A surface that mixes arginine and lysine with exposed nonpolar side chains poses a double problem: a binder must complement the charge and cover the nonpolar groups without stranding its own polar atoms away from water. The target here, an HNH nuclease domain-containing protein from Staphylococcaceae, presented such a surface to a 75-residue minibinder. All structures and binding effects described were computed, not measured.

Target sequence: MTNTIKKYQLEEMVQAGVIKQFEESDRQIYYVSKYGNFYSQSKSNPEKIKQMKLSPCGQGYLRAHINNKMVKPHIVVAETFIRKRDRAKGEVINHLDGCRENCNIENLEVTTQSLNVKHSYESKKERRRLTFEKAERIRELYQVEGLSFNALARMMDCSATSVKQVIEGRTFNNKFKKS

Starting binder: QLPDYPEIYDPNENLDDDQLEDVALSILYYILNPDKYGPEYVENYKKFVKTPQFKEFIKKYPAYKPVREEFLKQQ

Predicted structure:
């Protein structure tokens, strides 16, 4: 299912600095928002603007196919709105809440500390609680992509037991009840 | 395609720096969360850390050296 926005909405977001062009092909202009949403605009029909569907990779990061190149949304967001990282200095883009699907700019940082193993152990704490948003995402990925409990656990930064409980309907099922 | 769409790269294929970085970051995540990984990923990582291409990546980007060293220590 493709979501769309109107051209005037795109223009308003560009003027507000919430969205920026980051890539261009012969046929498409590609935009990214501070919230991690990606859009393509047809050059031959500029009113045709579609939100791009992002796919998770096996390690839980989102990925997108853009202009014959596979890109990682969190890197595109951070490099568009913060700065280009320096890989030679060990800079990576870190998700502050540990949720690899959350590419909101406020959740991203350019840092060298992620590659410091001791620092990474200290930073790992207590961002692991499931939410209804994660539980809904778990169910969707299980049904649509057929991912294992372990793969889903890695993606959502939670235990495989928690994933199993969600899938079996033992937790986070209130949203689907009548009344 | 296929069952859990993992980014399991083939250690026998030539990878670019972005793909080798993915491997290194995946190994780091495994180090921090070993209970979240099945044995097929660990077996893949054991092969990768021994390859010349991964060793050359580490030389090019020494910031990743502690990831390889810690993984080897745990094995």
């Amino acid at each position: 299912m493709t979501n769309t926005i109107k051209k005037y909405q795109l223009e308003e977001m560009v003027q507000a600095g919430v969205i920026k062009q980051f890539e261009e092909s012969d046929r498409q202009i590609y935009y990214v928002s501070k919230y991690g949403n990606f859009y393509s605009q047809s050059k031959s029909n500029p009113e045709k603007i579609k939100q791009m569907k992002l796919s998770p990779c096996g390690q839980g990061y989102l990925r997108a196919h853009i202009n014959n190149k596979m890109v990682k949304p969190h890197i595109v967001v951070a490099e568009t709105f913060i700065r280009k990282r320096d890989r030679a200095k060990g800079e990576v883009i870190n998700h502050l809440d540990g949720c690899r699907e959350n590419c909101n700019i406020e959740n991203l940082e350019v840092t060298t500390q992620s590659l410091n193993v001791k620092h990474s152990y200290e930073s790992k704490k207590e961002r692991r609680r499931l939410t209804f948003e994660k539980a809904e995402r778990i169910r969707e990925l299980y049904q649509v992509e057929g991912l294992s409990f372990n793969a889903l656990a890695r993606m959502m930064d939670c235990s495989a037991t928690s994933v199993k409980q969600v899938i079996e309907g033992r937790t986070f099922n209130n949203k689907f009840k009548k009344s | 395609q296929l069952p859990d769409y993992p980014e399991i790269y083939d250690p026998n294929e030539n990878l670019d720096d972005d793909q080798l970085e993915d491997v290194a970051l995946s190994i780091l995540y495994y180090i921090l969360n070993p209970d979240k990984y099945g044995p097929e990923y660990v077996e893949n990582y054991k092969k990768f850390v021994k390859t010349p291409q991964f060793k050359e990546f580490i030389k090019k980007y020494p910031a990743y050296k502690p990831v390889r060293e810690e993984f080897l220590k745990q094995q």

In the starting model, the binder's first helix set Asp18, Glu21 and Asp22 against a basic patch formed by target Lys72, Arg85 and Arg87. Binder Leu32 rested on target Ser120 and Tyr121, while the fourth helix lay along target Leu115 and Val117.

Introduced into this binder, Ser26→Val was predicted to be neutral for binding. Serine, in the first helix, had only grazed target Gln59, whereas valine packed against it. The pose shifted and contacts with target Arg87 were exchanged, so gains and losses may have cancelled. The starting design was retained.

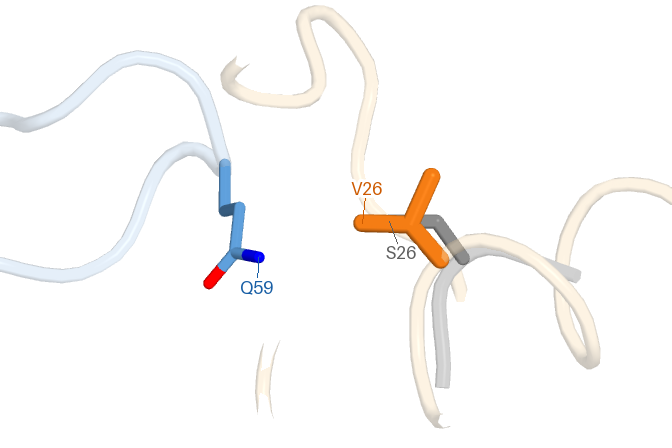
Ser26→Val beside target Gln59, with the old side chain gray, the new one orange and the target blue. Throughout, dashed lines are the polar contacts of just the one model drawn; a bond that most other predictions lack is treated as absent in the text.

Against the starting design, Leu28→Glu was predicted to bind worse. This first-helix leucine had lightly touched target Ser114, Leu115 and Val117, and the variant had no reliable pose. A carboxylate may have been poorly suited to such largely nonpolar neighbors.

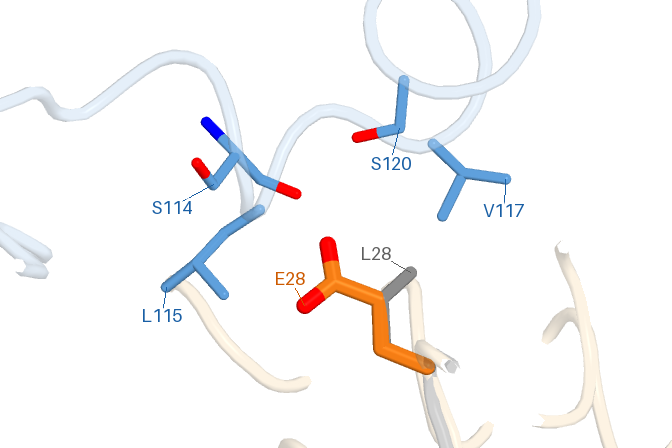
Leu28→Glu, overlaid on the earlier pose, with target Ser114, Leu115, Val117 and Ser120.

Pro3→Leu/Val67→Phe left the binder holding the target less tightly in the prediction. Pro3, in the N-terminal loop, had brushed target Glu145 and Gly146, and fourth-helix Val67 had brushed target Val117. Both replacements were bulkier, but without a dependable pose the contacts offered no explanation.

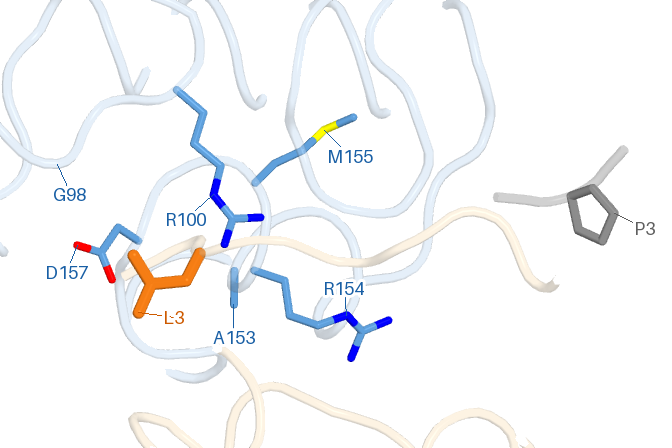
Pro3→Leu, overlaid on the earlier pose, with target Arg100, Arg154, Met155 and Asp157.

For Leu2→Glu/Ile31→Val, the computed verdict was better binding, and both mutations were carried forward. N-terminal position 2 lost its faint contact with target Glu145, while first-helix valine, like isoleucine, scarcely reached target Tyr121. The pose shifted, bringing binder Tyr5 against target Arg63 and Met70. The benefit may thus have been indirect, and neither mutation could be credited alone.

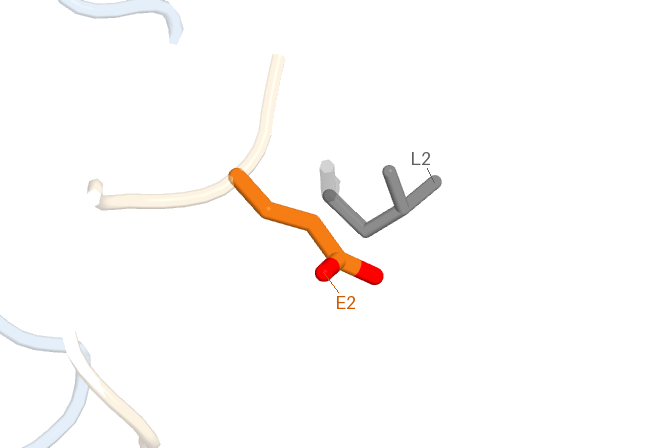
Leu2→Glu, with no target residue near enough to draw.

The Asp4→Leu/Tyr64→Gln variant was a far weaker predicted binder than the best design so far. Loop residue Asp4 had lacked a steady partner, but fourth-helix Tyr64 had packed against target Leu115. Losing that ring was a plausible cost, although the variant could not be placed reliably and the mutations were not separated.

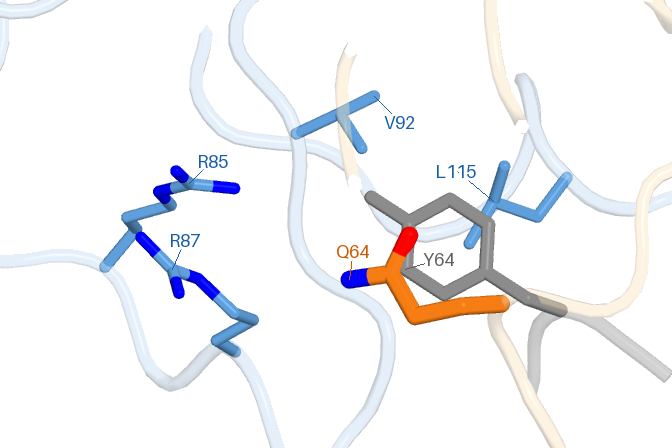
Tyr64→Gln, overlaid on the earlier pose, with target Arg85, Arg87, Val92 and Leu115.

The modelled effect of Leu32→Tyr was unfavorable. At the end of the first helix, leucine had packed against target Ser120 and Tyr121, its backbone hydrogen-bonded to target Lys124. Tyrosine kept only the Ser120 contact, and the shifted pose cost binder Tyr5 its packing on target Arg63 and Met70. The larger, flatter side chain apparently fitted less well.

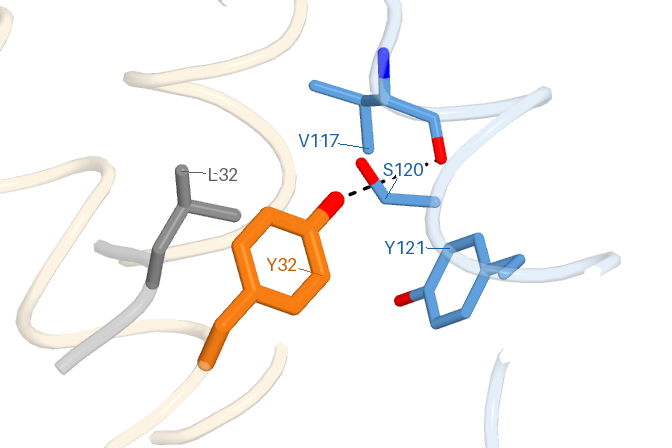
Leu32→Tyr with target Val117, Ser120 and Tyr121.

Introducing Asp17→Glu/Lys36→Asp/Lys65→Gln improved predicted binding, and all three were kept. In the first helix, the longer Glu17 formed a salt bridge with target Arg87, which aspartate had hardly reached. Charge reversal at loop position 36 traded a bridge to target Asp157 and packing on Ala153 for a bridge to target Arg128. Fourth-helix position 65 had no steady contact either way. Better charge complementarity was a reasonable inference for the set, though binder Tyr29 also gained a hydrogen bond to target Tyr61.

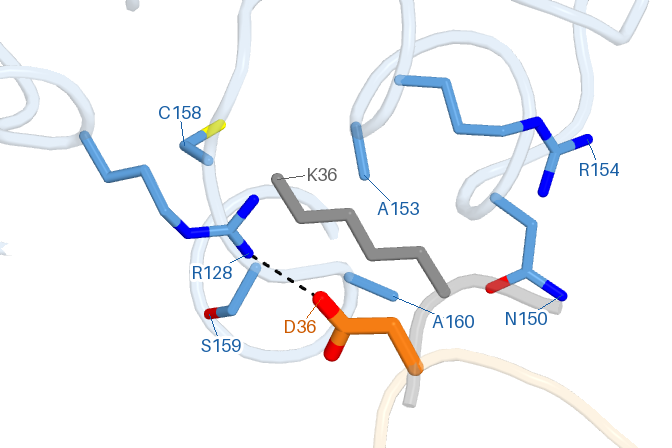
Lys36→Asp with target Arg128, Ala153, Arg154, Ser159 and Ala160.

Compared with the best design so far, Pro66→Gln was predicted to bind better, and it was adopted. Proline in the fourth helix had skimmed target Leu115 and Val117; glutamine hydrogen-bonded to the Val117 backbone, as proline's side chain cannot. The binder's N-terminal loop also gained hydrogen bonds to target Gly58, Gln59 and Ser148. Together these seemingly outweighed the losses, which included binder Glu17's new salt bridge.

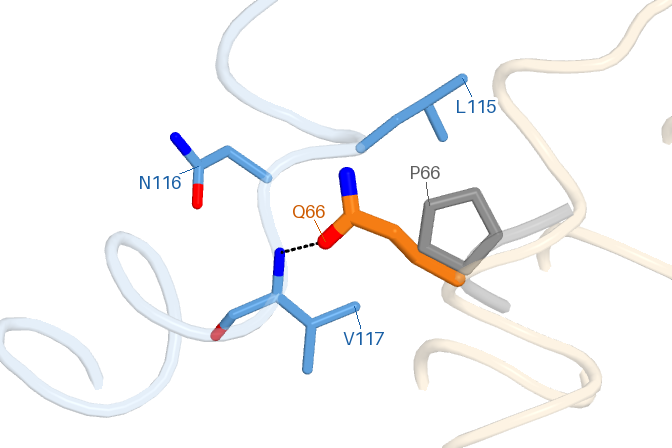
Pro66→Gln with target Leu115, Asn116 and Val117.

Pro6→Ser/Ala63→Trp was expected to leave the binder much less tightly bound. The backbone of loop residue Pro6 had hydrogen-bonded to target Gln59, and fourth-helix Ala63 had lightly met target Lys89, Gly90 and Leu115. The variant docked differently, with serine on target Leu130 and tryptophan on target Gln113 and Val117. Either a looser loop or the added bulk could have disfavored the earlier pose.

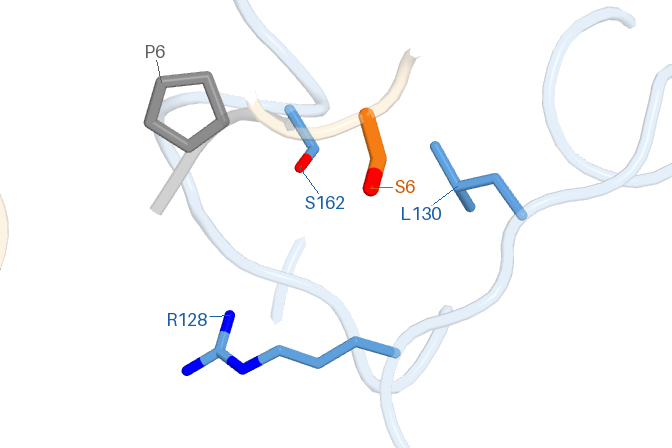
Pro6→Ser, with the old binder overlaid on the new pose, beside target Arg128, Leu130 and Ser162.

For Gln66→Arg, the prediction was far worse binding. Glutamine's hydrogen bond to the target Val117 backbone gave way to no dependable pose at all. Arginine also donates hydrogen bonds, so its length, or its positive charge near a basic target, was the likelier fault.

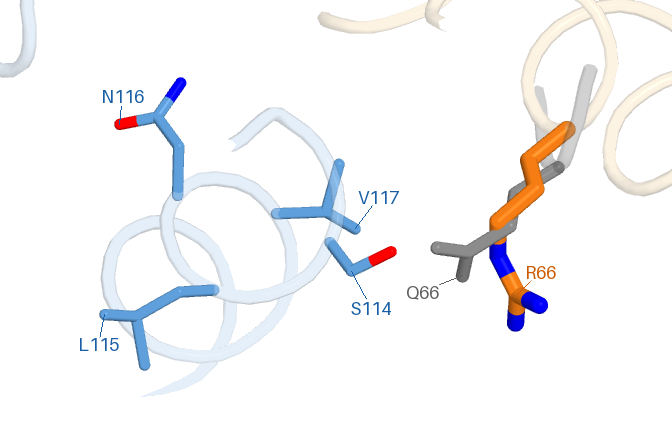
Gln66→Arg with target Ser114, Leu115, Asn116 and Val117.

The Ser26→Asp/Tyr29→Phe/Tyr64→Phe variant was modelled as a much weaker binder. Position 26 exchanged the hydrogen bond it by then made to target Gln59 for simple packing. The first-helix ring at 29 moved from target Arg154 to target Tyr61 and Arg100, while Phe64 stayed on target Leu115. The shifted pose also broke N-terminal hydrogen bonds to target Gly58 and Gln59. Each mutation removed a hydroxyl, but which mattered remained unresolved.

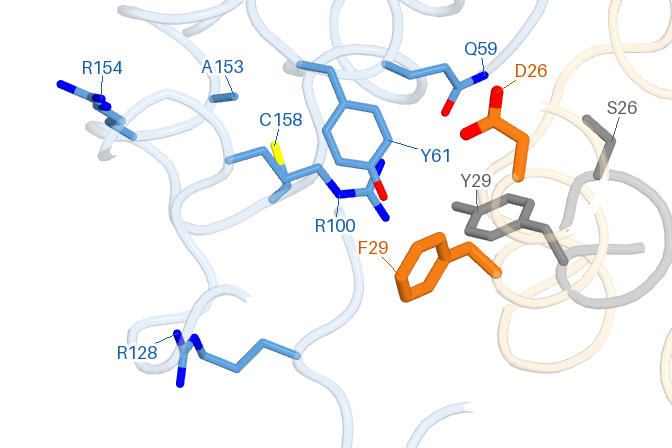
Ser26→Asp and Tyr29→Phe with target Gln59, Tyr61, Arg100 and Arg154.

The computed effect of Asp4→Leu/Pro62→Arg was strongly unfavorable. Asp4 had come to rest on target Met70, and Pro62, opening the fourth helix, had grazed target Ala88. No trustworthy pose emerged. Both variants containing Leu4 fared badly, but neither isolated it.

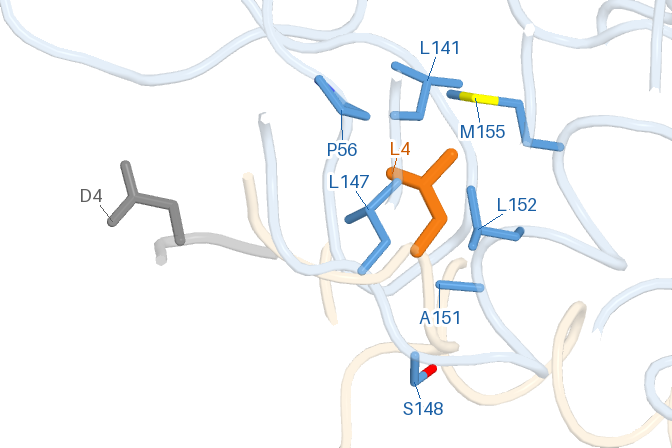
Asp4→Leu, overlaid on the earlier pose, with target Pro56, Leu147, Ala151 and Met155.

Introducing Asp22→Tyr/Ala63→Thr was a large setback for predicted binding. Asp22 had packed against target Gln59 and paired with target Lys72, whereas Ala63 had made only glancing contacts. Neutral tyrosine could not preserve the salt bridge, and threonine may have crowded its neighbors, but the pose was too uncertain to tell.

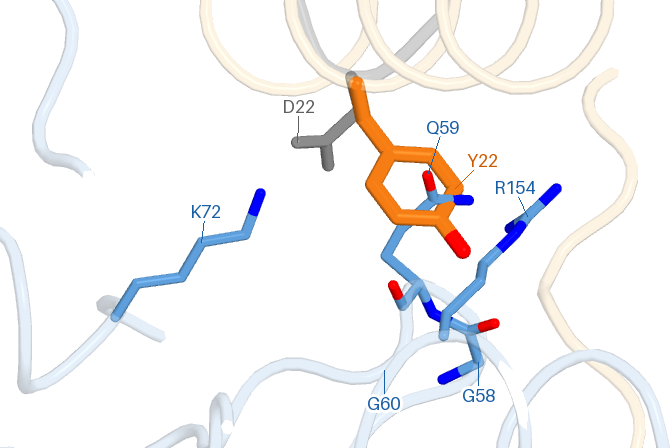
Asp22→Tyr, overlaid on the earlier pose, with target Gly58, Gln59, Lys72 and Arg154.

Against the best design so far, Asp4→Met/Tyr29→Glu was predicted to bind far worse. Position 4 left target Met70 and hydrogen-bonded through its backbone to target Arg154, while position 29 left Arg154 for a salt bridge with target Arg100. Binder Tyr5 lost its hold on target Cys57, Gly58 and Met70. The new polar contacts apparently could not repay those losses.

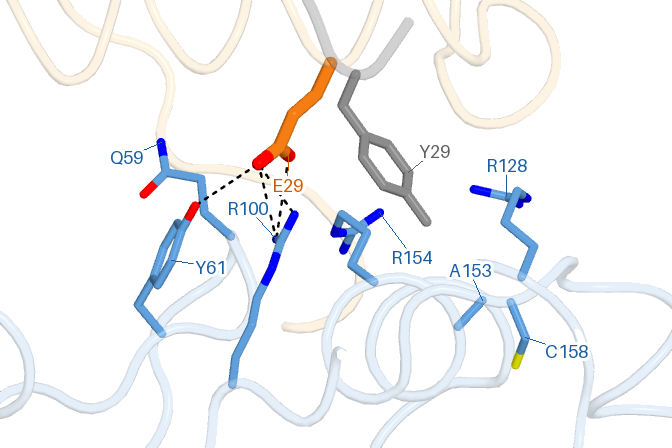
Tyr29→Glu with target Gln59, Tyr61, Arg100 and Arg154.

Leu25→Glu/Asn33→Asp/Asp36→Asn left the modelled binding much weaker, with no reliable pose. First-helix Leu25 had brushed target Tyr61 and Leu115. In the following loop, Asn33 had grazed target Lys124, and Asp36 had settled against target Ser159 and Ala160. Placing charge near nonpolar groups at 25, or removing it at 36, could have contributed.

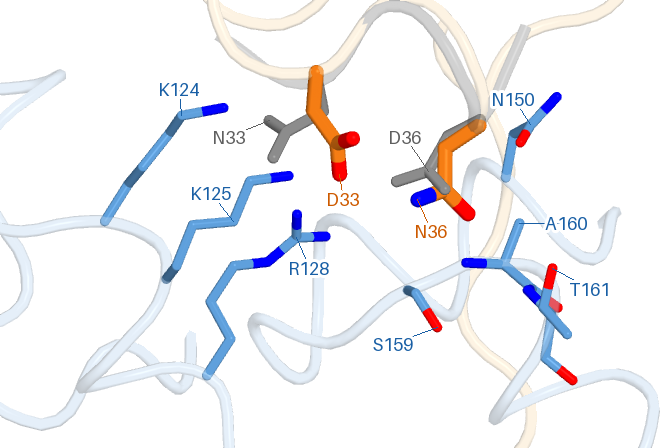
Asn33→Asp and Asp36→Asn, overlaid on the earlier pose, with target Lys124, Arg128, Ser159 and Ala160.

The best design overall carried Leu2→Glu/Asp17→Glu/Ile31→Val/Lys36→Asp/Lys65→Gln/Pro66→Gln. It was predicted to bind far better than the starting design, through a confidently modelled interface.

Final binder: QEPDYPEIYDPNENLDEDQLEDVALSILYYVLNPDDYGPEYVENYKKFVKTPQFKEFIKKYPAYQQVREEFLKQQ

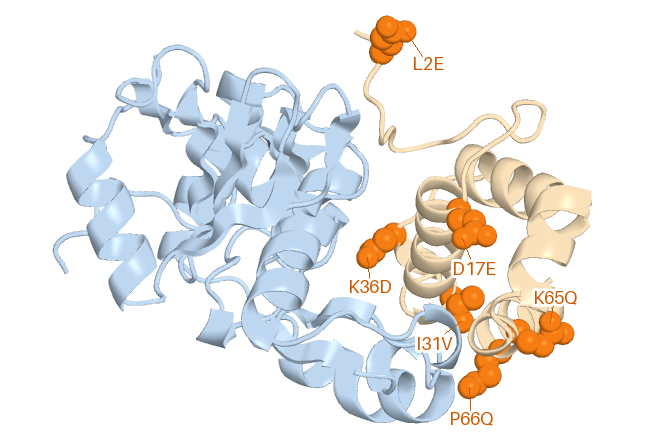
The final complex, with the target pale blue, the binder pale orange and the mutated side chains as orange spheres.

The predictions favored a binder with carboxylates at 18, 21 and 22 facing target Arg87, Arg85 and Lys72, and an N-terminal loop that laid Tyr5 against target Cys57, Arg63 and Met70. Further packing came from binder Tyr29 and Tyr37 on target Arg154, and binder Tyr64 on target Leu115. Single mutations gave the clearest preferences: leucine over glutamate at 28, leucine over tyrosine at 32, and glutamine over proline or arginine at 66, where a neutral amide met the target backbone. Position 26 tolerated valine, and aspartate at 36 was favored as part of a set.

Although the target was basic, the predictions did not favor acid everywhere: variants with glutamate at 25, 28 or 29 all lost ground. So did those that enlarged Ala63 or replaced Asp4 or Tyr64, although that evidence came only from combined mutations.